The surface covered by the binder was mostly helical, with exposed phenylalanine, valine and leucine side chains lying among glutamates, arginines and other polar residues. It belonged to a DUF1476 domain-containing protein from Rhodospirillaceae, and the binder was a helical miniprotein of 90 residues.

The target sequence, possibly a single domain of the protein, was: MSNVFDDRKKAFEAKYQHDEEQRFRLVSHRNHLFGLWAAEALGLTGADAETYARGVVEVELTARGEDAVIGRVLGDLAARGIDIGEGRLRIKLEKCQGQAEARERAHPREPF

The starting binder was: MSPEEIREELLRDLDELEEILRESKFSPAERRSGARAIREMRRILENNAGLDDEDFLDFFGYALVLAKVFSRNSPRGMERLLRMVERLIR

A model of the two together, with the target as the first chain:
Amino acid sequence: MSNVFDDRKKAFEAKYQHDEEQRFRLVSHRNHLFGLWAAEALGLTGADAETYARGVVEVELTARGEDAVIGRVLGDLAARGIDIGEGRLRIKLEKCQGQAEARERAHPREPF
Amino acid sequence: MSPEEIREELLRDLDELEEILRESKFSPAERRSGARAIREMRRILENNAGLDDEDFLDFFGYALVLAKVFSRNSPRGMERLLRMVERLIR
């Protein structure tokens, strides 16, 4: 049998799950924007740029965190002799975070 | 391969992930979180013949939920999830 305390616990857990899902959607959007910017810096266009950006998004599945995404892009830039350092990559990733947050506010997901 | 055939393969991948999620090593909260993520991924695939960029990013967001659930205790779950994502990206 449920009671008011059980109902409150379920509501809190549902909100927490929704917030976590929203956070992961945000990470995917942020990393995709960052990957598209990096693709442009690498001289990629069209389908090649999109393929690269999706590859940056995929990094998060196995090596979570900003350090992994930045490390991937930093390595790719260095391999092409492009002099954009880690500090500037972090600034760009922060801008991509803001863009992703703005998009999420415009198209919020409903709980449930 | 046609978009419809790819969608059916992705749906089979989700069925396999759902079966892995039933294994006893997951907490009730992990099972609820993973089951919801799979349900939403299935809904996205069933509503679309192909995935546009927004659908892809939404789908991938739920894939990250599953990665969190599987990452500590289910190498098999992670391997299957990665295979599904590779199918989606190609």
């Amino acid at each position: 049998m449920s009671n008011v305390f059980d109902d409150r616990k379920k509501a809190f857990e549902a909100k927490y799950q929704h917030d976590e899902e929203q956070r992961f959607r945000l990470v995917s959007h942020r990393n995709h924007l960052f990957g598209l910017w990096a693709a442009e810096a690498l001289g990629l266009t069209g389908a090649d740029a999109e393929t690269y950006a999706r590859g940056v998004v995929e990094v998060e599945l196995t090596a979570r965190g900003e350090d992994a995404v930045i490390g991937r892009v930093l390595g790719d830039l260095a391999a092409r002799g492009i002099d954009i350092g880690e500090g500037r990559l972090r600034i760009k990733l922060e801008k991509c975070q803001g863009q992703a947050e703005a998009r999420e506010r415009a198209h919020p997901r409903e709980p449930f | 391969m046609s978009p419809e055939e790819i969608r059916e393969e992705l749906l089979r991948d989700l069925d396999e992930l759902e079966e892995i999620l039933r294994e006893s090593k997951f907490s009730p909260a992990e099972r609820r979180s993973g089951a919801r993520a799979i349900r939403e991924m299935r809904r996205i695939l069933e509503n679309n013949a192909g995935l546009d960029d927004e659908d892809f990013l939404d789908f991938f967001g739920y894939a990250l939920v599953l990665a969190k659930v599987f990452s500590r205790n289910s190498p098999r779950g992670m391997e299957r999830l990665l295979r599904m994502v590779e199918r989606l990206i190609r």

All structures and changes in binding described here came from calculation, not experiment.

In the starting model, helix 3 of the binder lay across the target's Phe24, Val57 and Leu61, with acidic side chains reaching to nearby arginines. Helix 4 covered the target from Arg54 to Thr62, and arginines on helix 2 paired with the target's Glu13 and Glu21. Each variant added one mutation to the baseline, meaning the best design up to that point, and was compared with it.

Changing Arg36 to Asn, on helix 2 of the binder, gave a poorer predicted binder. The arginine had formed a salt bridge with the target's Glu21 and rested against both that residue and Phe112. Asparagine offered just a hydrogen bond to Glu21. A short, neutral amide apparently could not replace a side chain that supplied both a positive charge and a long surface for packing.

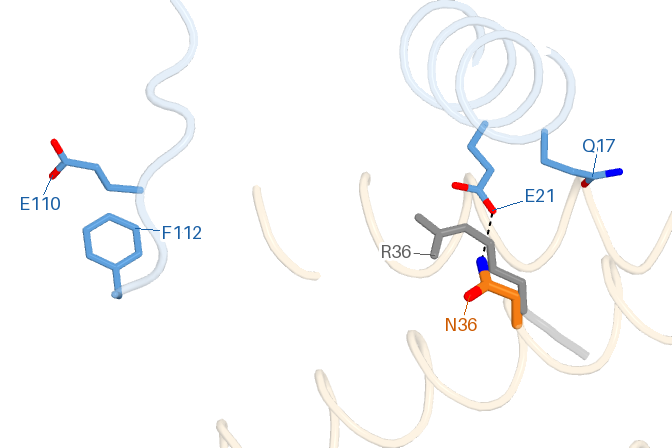
Arg36 to Asn, with the old side chain in gray, the new one in orange, and target residues Gln17, Glu21, Glu110 and Phe112 in blue. Dashes in these pictures mark polar contacts in a single prediction; the discussion ignores those that don't recur across predictions.

The variant with Phe56 to Asn, on helix 3, ranked lower. The ring had lain against the target's Arg54, which asparagine hardly reached. Neighboring contacts also shifted: the binder's Tyr62 gained a hydrogen bond to target Arg25, for example, while its Phe60 lost contact with target Glu58. Arginine presents a broad surface to an aromatic ring, and losing that packing probably outweighed the gains.

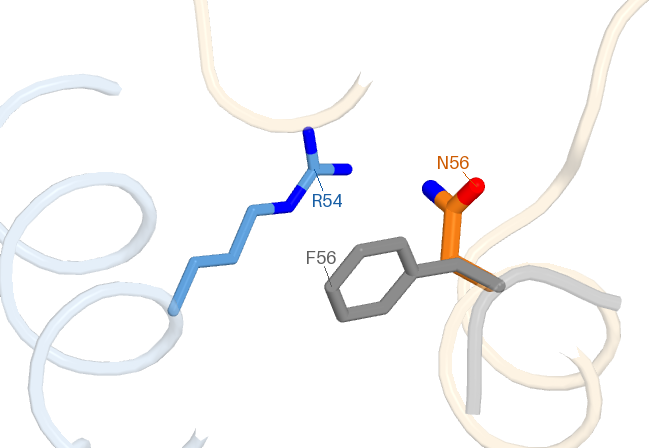
Phe56 to Asn, shown with the target's Arg54.

Gly61 to Ala, in the middle of helix 3, was expected to enhance affinity greatly. Glycine had only grazed the target's Phe24, Arg25 and Ser28, whereas the added methyl group packed against Phe24 and Arg25. Elsewhere, the backbone of the binder's Leu51 gained a hydrogen bond to target Arg54, its Glu54 a salt bridge to target Arg109, and its Phe56 a contact with target Val57. Alanine plausibly filled a small gap, and its greater helix propensity may also have steadied the binder. This variant became the baseline.

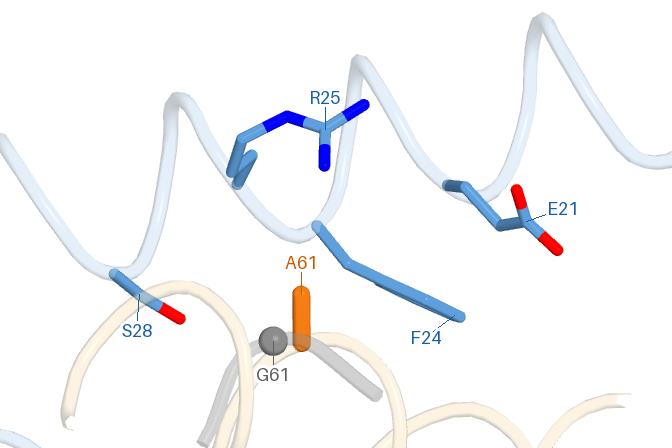
Gly61 to Ala, shown with the target's Glu21, Phe24, Arg25 and Ser28.

Arg36 to Ala was strongly disfavored by the calculation. The salt bridge to the target's Glu21 and the packing against Phe112 both disappeared, and alanine made no lasting contact in their place. Taken with the asparagine variant, this suggested that the position needed the reach or the charge of arginine, and quite possibly both.

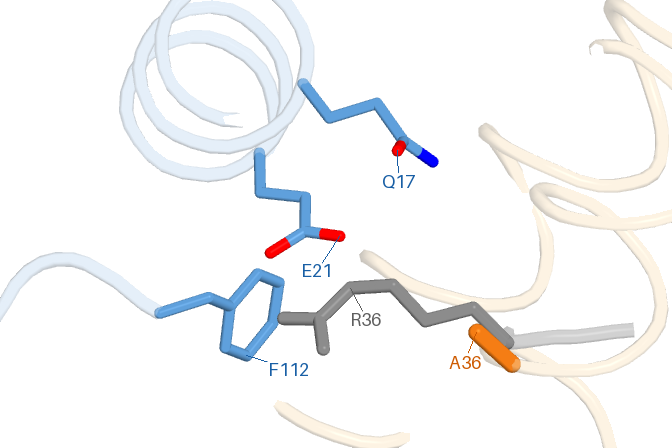
Arg36 to Ala, with target residues Gln17, Glu21 and Phe112.

With Ala67 to Leu, on helix 3, the design ranked far lower. Alanine had made only glancing contact with the target's Leu61. Leucine packed against it, but the binder's Leu82 came away from target Thr62, and its Glu86 moved away from the like-charged target Glu58. Since both of those binder residues sat on helix 4, the larger side chain may have displaced that helix, at a cost the new contact could not repay.

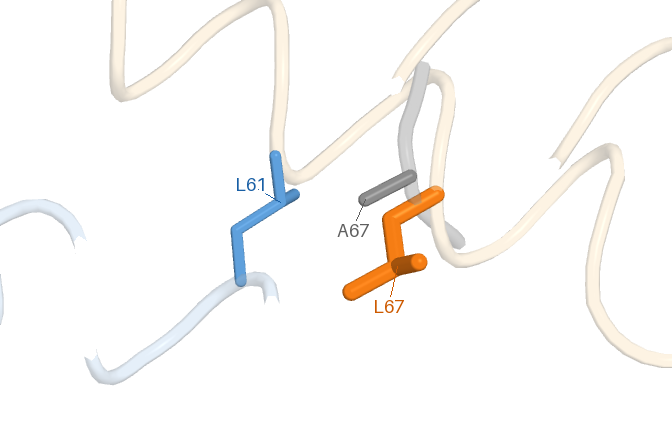
Ala67 to Leu beside the target's Leu61.

Tyr62 to Asn, also on helix 3, left predicted affinity about the same, and the baseline was retained. Tyrosine had rested on the target's Glu21, which asparagine scarcely met. Meanwhile, the binder's Ser33 gained hydrogen bonding to target Gln17, and its Leu57 reached target Arg25. Either the ring contributed little or these gains offset its loss.

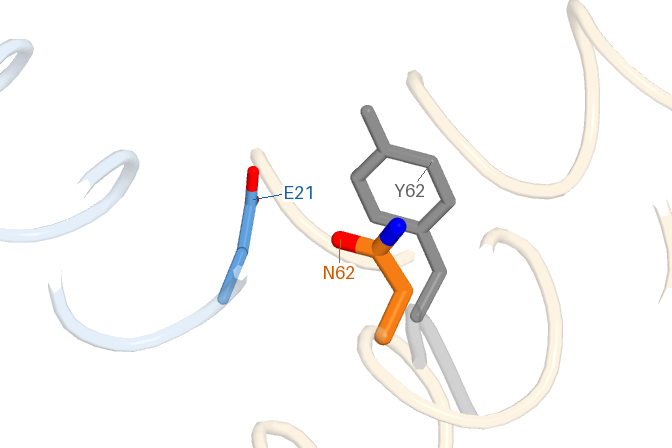
Tyr62 to Asn beside the target's Glu21.

The mutation of Glu54 to Asp, near the start of helix 3, ranked level with the baseline and was not kept. Glutamate had formed salt bridges with the target's Arg103 and Arg109. Aspartate preserved them, paired with target Arg25 as well, and packed against Arg109. The extra contacts brought no evident benefit, suggesting that either acid could serve this cluster of positive charges.

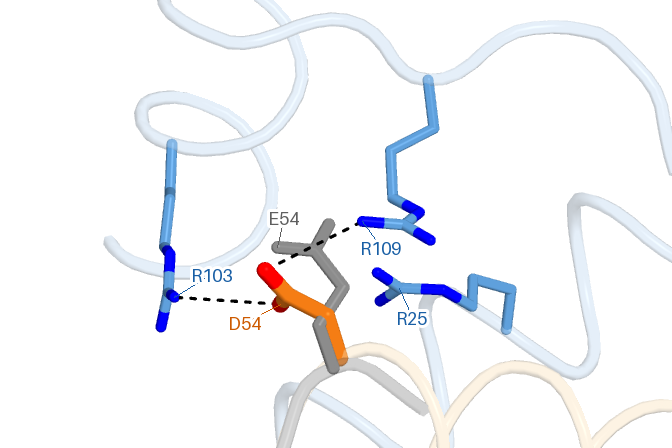
Glu54 to Asp, with target residues Arg25, Arg103 and Arg109.

Ala61 to Leu was neither favored nor disfavored by the calculation, so alanine stayed. Where alanine had packed against the target's Phe24 and Arg25, leucine met Phe24 and Glu21. The binder's Tyr62 lost its own contact with Glu21, and its Leu57 gained one with target Val57. The site could evidently accommodate more than a methyl group, but the added bulk seemed merely to redistribute the packing.

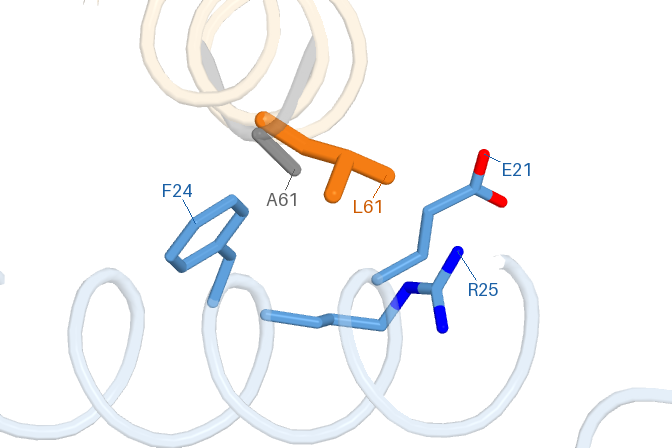
Ala61 to Leu, with target residues Glu21, Phe24 and Arg25.

On helix 4, Leu82 to Val produced a better predicted binder. Leucine had touched the target's Leu61 and Thr62, while valine touched Leu61 alone. The contacts did not explain the improvement, although a shorter side chain may have let the helix sit more comfortably against the target. Val82 joined Ala61 in the baseline.

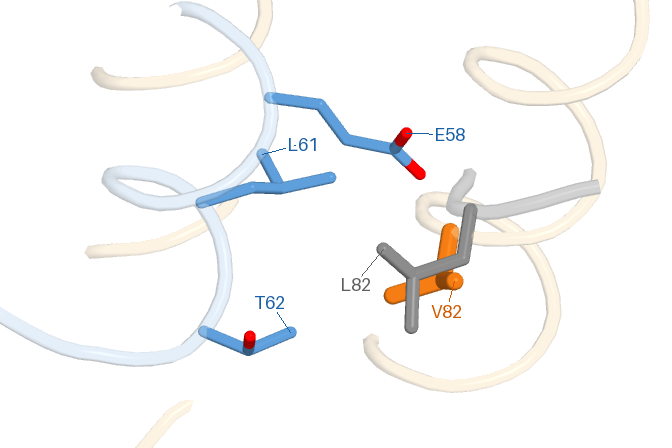
Leu82 to Val, shown with the target's Glu58, Leu61 and Thr62.

Lys68 to Asn, toward the end of helix 3, made no appreciable difference to the ranking and was set aside. Lysine had lain along the target's Glu20 and formed a salt bridge with it. Asparagine instead hydrogen-bonded to target Glu20 and Arg64 and touched Phe24, while the binder's Arg36 picked up contact with target Phe112. These interactions appeared to be a fair exchange for the ion pair.

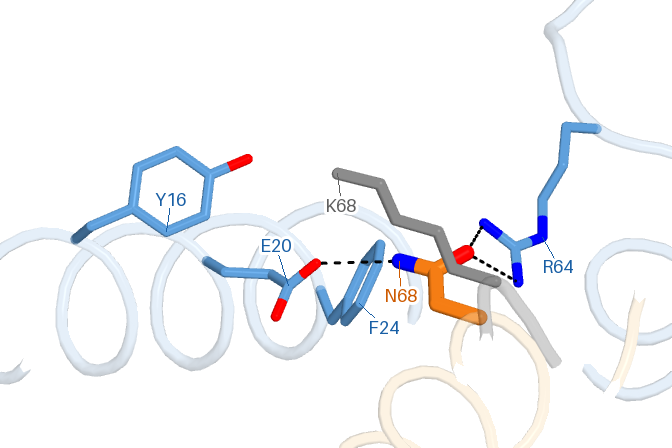
Lys68 to Asn, with target residues Tyr16, Glu20, Phe24 and Arg64.

Ile89 to Leu, near the binder's C terminus, was expected to reduce affinity. Both isomers packed against the target's Arg54 and Glu58, so no lost partner accounted for the result. Moving the branch point one carbon farther from the backbone may have worsened the fit against the aliphatic portions of those side chains.

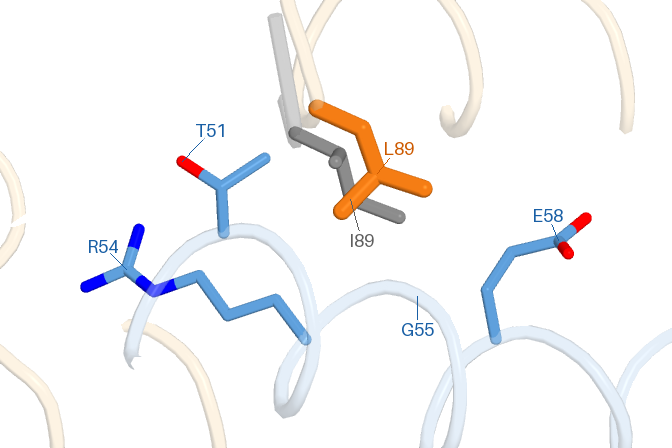
Ile89 to Leu, with target residues Thr51, Arg54, Gly55 and Glu58.

At the same position, Ile89 to Val ranked about equal to the baseline, which kept its isoleucine. Valine, too, rested against the target's Arg54 and Glu58. Because valine and isoleucine both branch at the beta carbon and leucine does not, the comparison suggested that shape near the backbone mattered more here than total size.

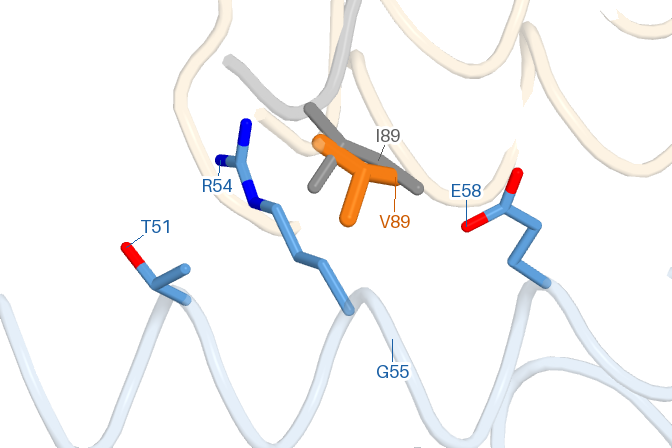
Ile89 to Val, with target residues Thr51, Arg54, Gly55 and Glu58.

Changing Leu81 to Phe, on helix 4, gave a much poorer predicted binder. Either side chain contacted the target's Leu61, but with the ring present the binder's Val82 lost its contact with that leucine. The binder's Val85 shifted from target Glu58 to Thr62, and its Asp53 left target His32, although its Arg36 gained packing against target Phe112. The ring was probably too bulky to fit without disturbing its neighbors.

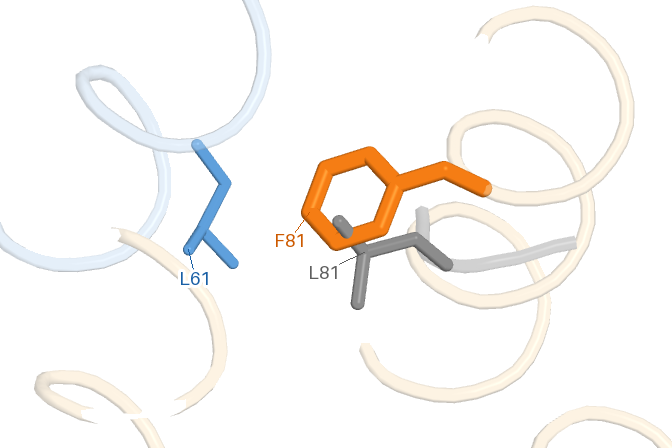
Leu81 to Phe beside the target's Leu61.

Glu54 to Asp, tried this time on the baseline containing Val82, again left the ranking essentially unchanged and was not adopted. Of glutamate's salt bridges to the target's Arg103 and Arg109, aspartate now held only that to Arg103. The same mutation had thus added partners in one setting and lost a partner in another with the same outcome, implying that the exact pairing mattered little.

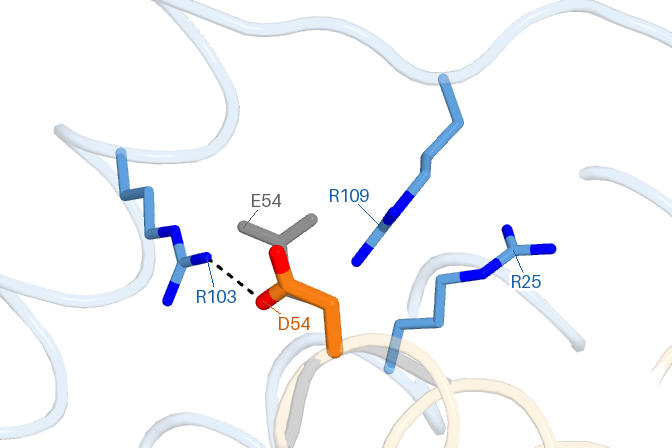
Glu54 to Asp, shown with the target's Arg25, Arg103 and Arg109.

Leu51 to Phe, in the loop before helix 3, had little effect on expected affinity, and leucine remained. The backbone hydrogen bond to the target's Arg54 was lost, and phenylalanine only brushed that residue. The bond may have been worth little, as is common where water can readily take the place of a partner.

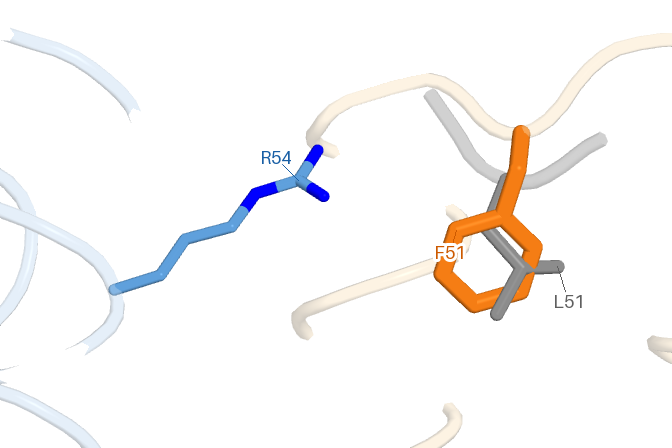
Leu51 to Phe beside the target's Arg54.

Val65 to Ser, on helix 3, was favored by the calculation. Valine had packed against the target's Phe24; serine maintained that contact and added a hydrogen bond to target Gln17. Farther along the interface, the binder's Glu54 exchanged target Arg103 for Arg25, and its Leu57 also came against Arg25. A small hydroxyl-bearing side chain seemed well suited to this boundary between aromatic and polar surface, though the other adjustments may have contributed. Ser65 was carried into the baseline.

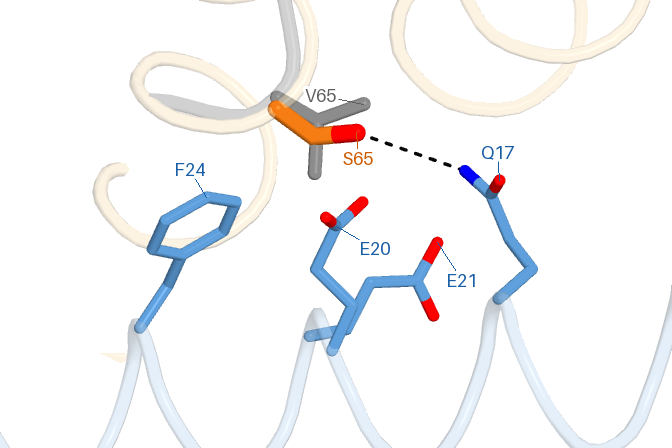
Val65 to Ser, with target residues Gln17, Glu20, Glu21 and Phe24.

The variant with Leu57 to Phe, on helix 3, was about as good a predicted binder as the baseline and did not replace it. Both side chains lay against the target's Arg25, Ser28, His29 and His32. The binder's Glu54, however, lost its salt bridge to target Arg109 and approached the like-charged target Glu104. This patch appeared to have room for a ring, with any packing gain perhaps cancelled by the less favorable charges.

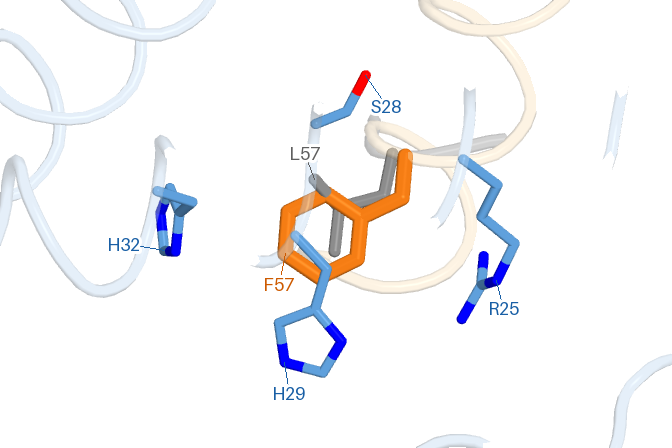
Leu57 to Phe, with target residues Arg25, Ser28, His29 and His32.

Ile44 to Leu, on helix 2, ranked much like the baseline and was not retained. Neither residue made persistent contact with the target. The binder's own fold presumably tolerated the exchange of one hydrophobic side chain for another of equal size.

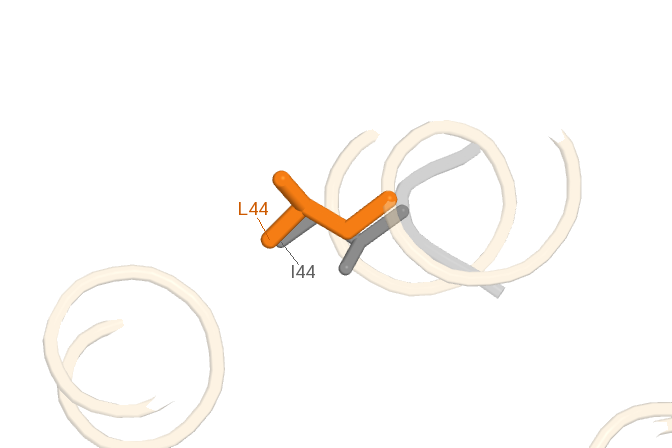
Ile44 to Leu, with no target residue near enough to be drawn.

Met41 to Arg, on the same helix, was expected to reduce affinity sharply. Neither side chain engaged the target steadily, yet the interface changed. The backbone hydrogen bond to target Arg54 passed from the binder's Leu51 to its Leu88, its Leu57 left target Arg25, and its Glu54 regained target Arg103. These shifts did not obviously explain so large a penalty. A charge placed among the binder's helices may have disrupted the packing that held them in position.

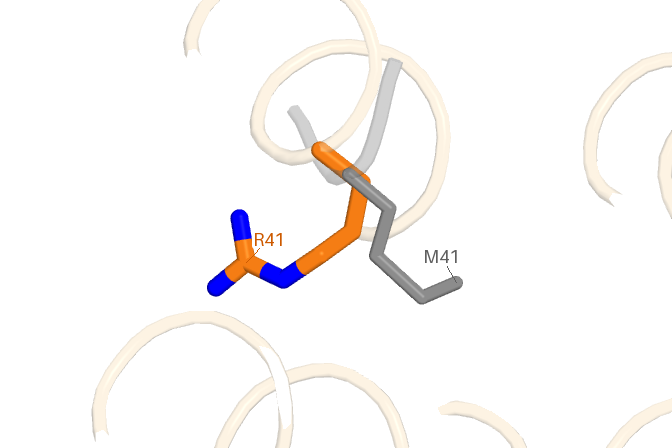
Met41 to Arg, with no target residue near enough to be drawn.

The best design overall combined Gly61 to Ala, Val65 to Ser and Leu82 to Val. It ranked far higher than the starting binder, and its interface was modelled with confidence.

Its sequence was: MSPEEIREELLRDLDELEEILRESKFSPAERRSGARAIREMRRILENNAGLDDEDFLDFFAYALSLAKVFSRNSPRGMERLVRMVERLIR

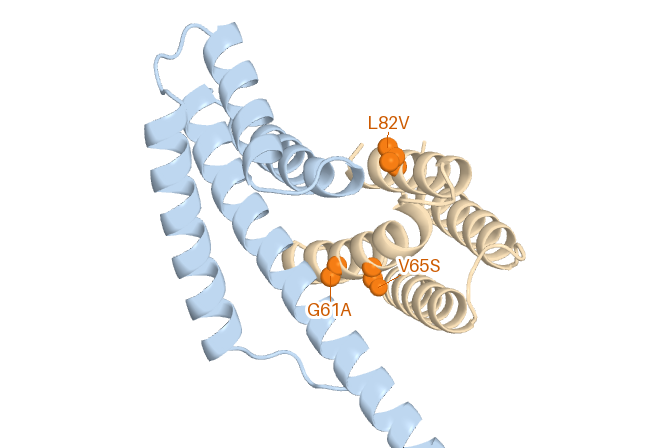
The whole final complex, with the target in pale blue, the binder in pale orange, and the side chains of binder residues Ala61, Ser65 and Val82 as orange spheres.

Against this target, the predictions favored a closely fitted, largely nonpolar face on helices 3 and 4. The binder's Phe56, Leu57, Phe60 and Leu64 covered the target around Phe24, His29, Arg54, Val57 and Leu61, and at position 56 the aromatic ring was preferred to a small amide. Opposite the target's Phe24, binder position 61 did much better with alanine than with glycine and gained nothing more from leucine, while position 65 favored a serine able to reach target Gln17. Around the target's Leu61, the preference was for aliphatic residues of modest size: Ala67, Leu81 and Val82 of the binder. Binder position 89 favored a beta-branched side chain.

Among the charged residues, the calculations supported keeping the binder's Arg36 against target Glu21 and Phe112. Acids at binder positions 54 and 58 faced target Arg25 and Arg109, with either glutamate or aspartate acceptable at 54, and positions 62 and 68 tolerated asparagine. The changes to avoid were shortening Arg36, removing the ring of Phe56, adding bulk at 67 or 81, and placing leucine at 89 or arginine at 41. Predicted affinity seemed to depend more on how well a side chain fitted its site than on how many target residues it touched.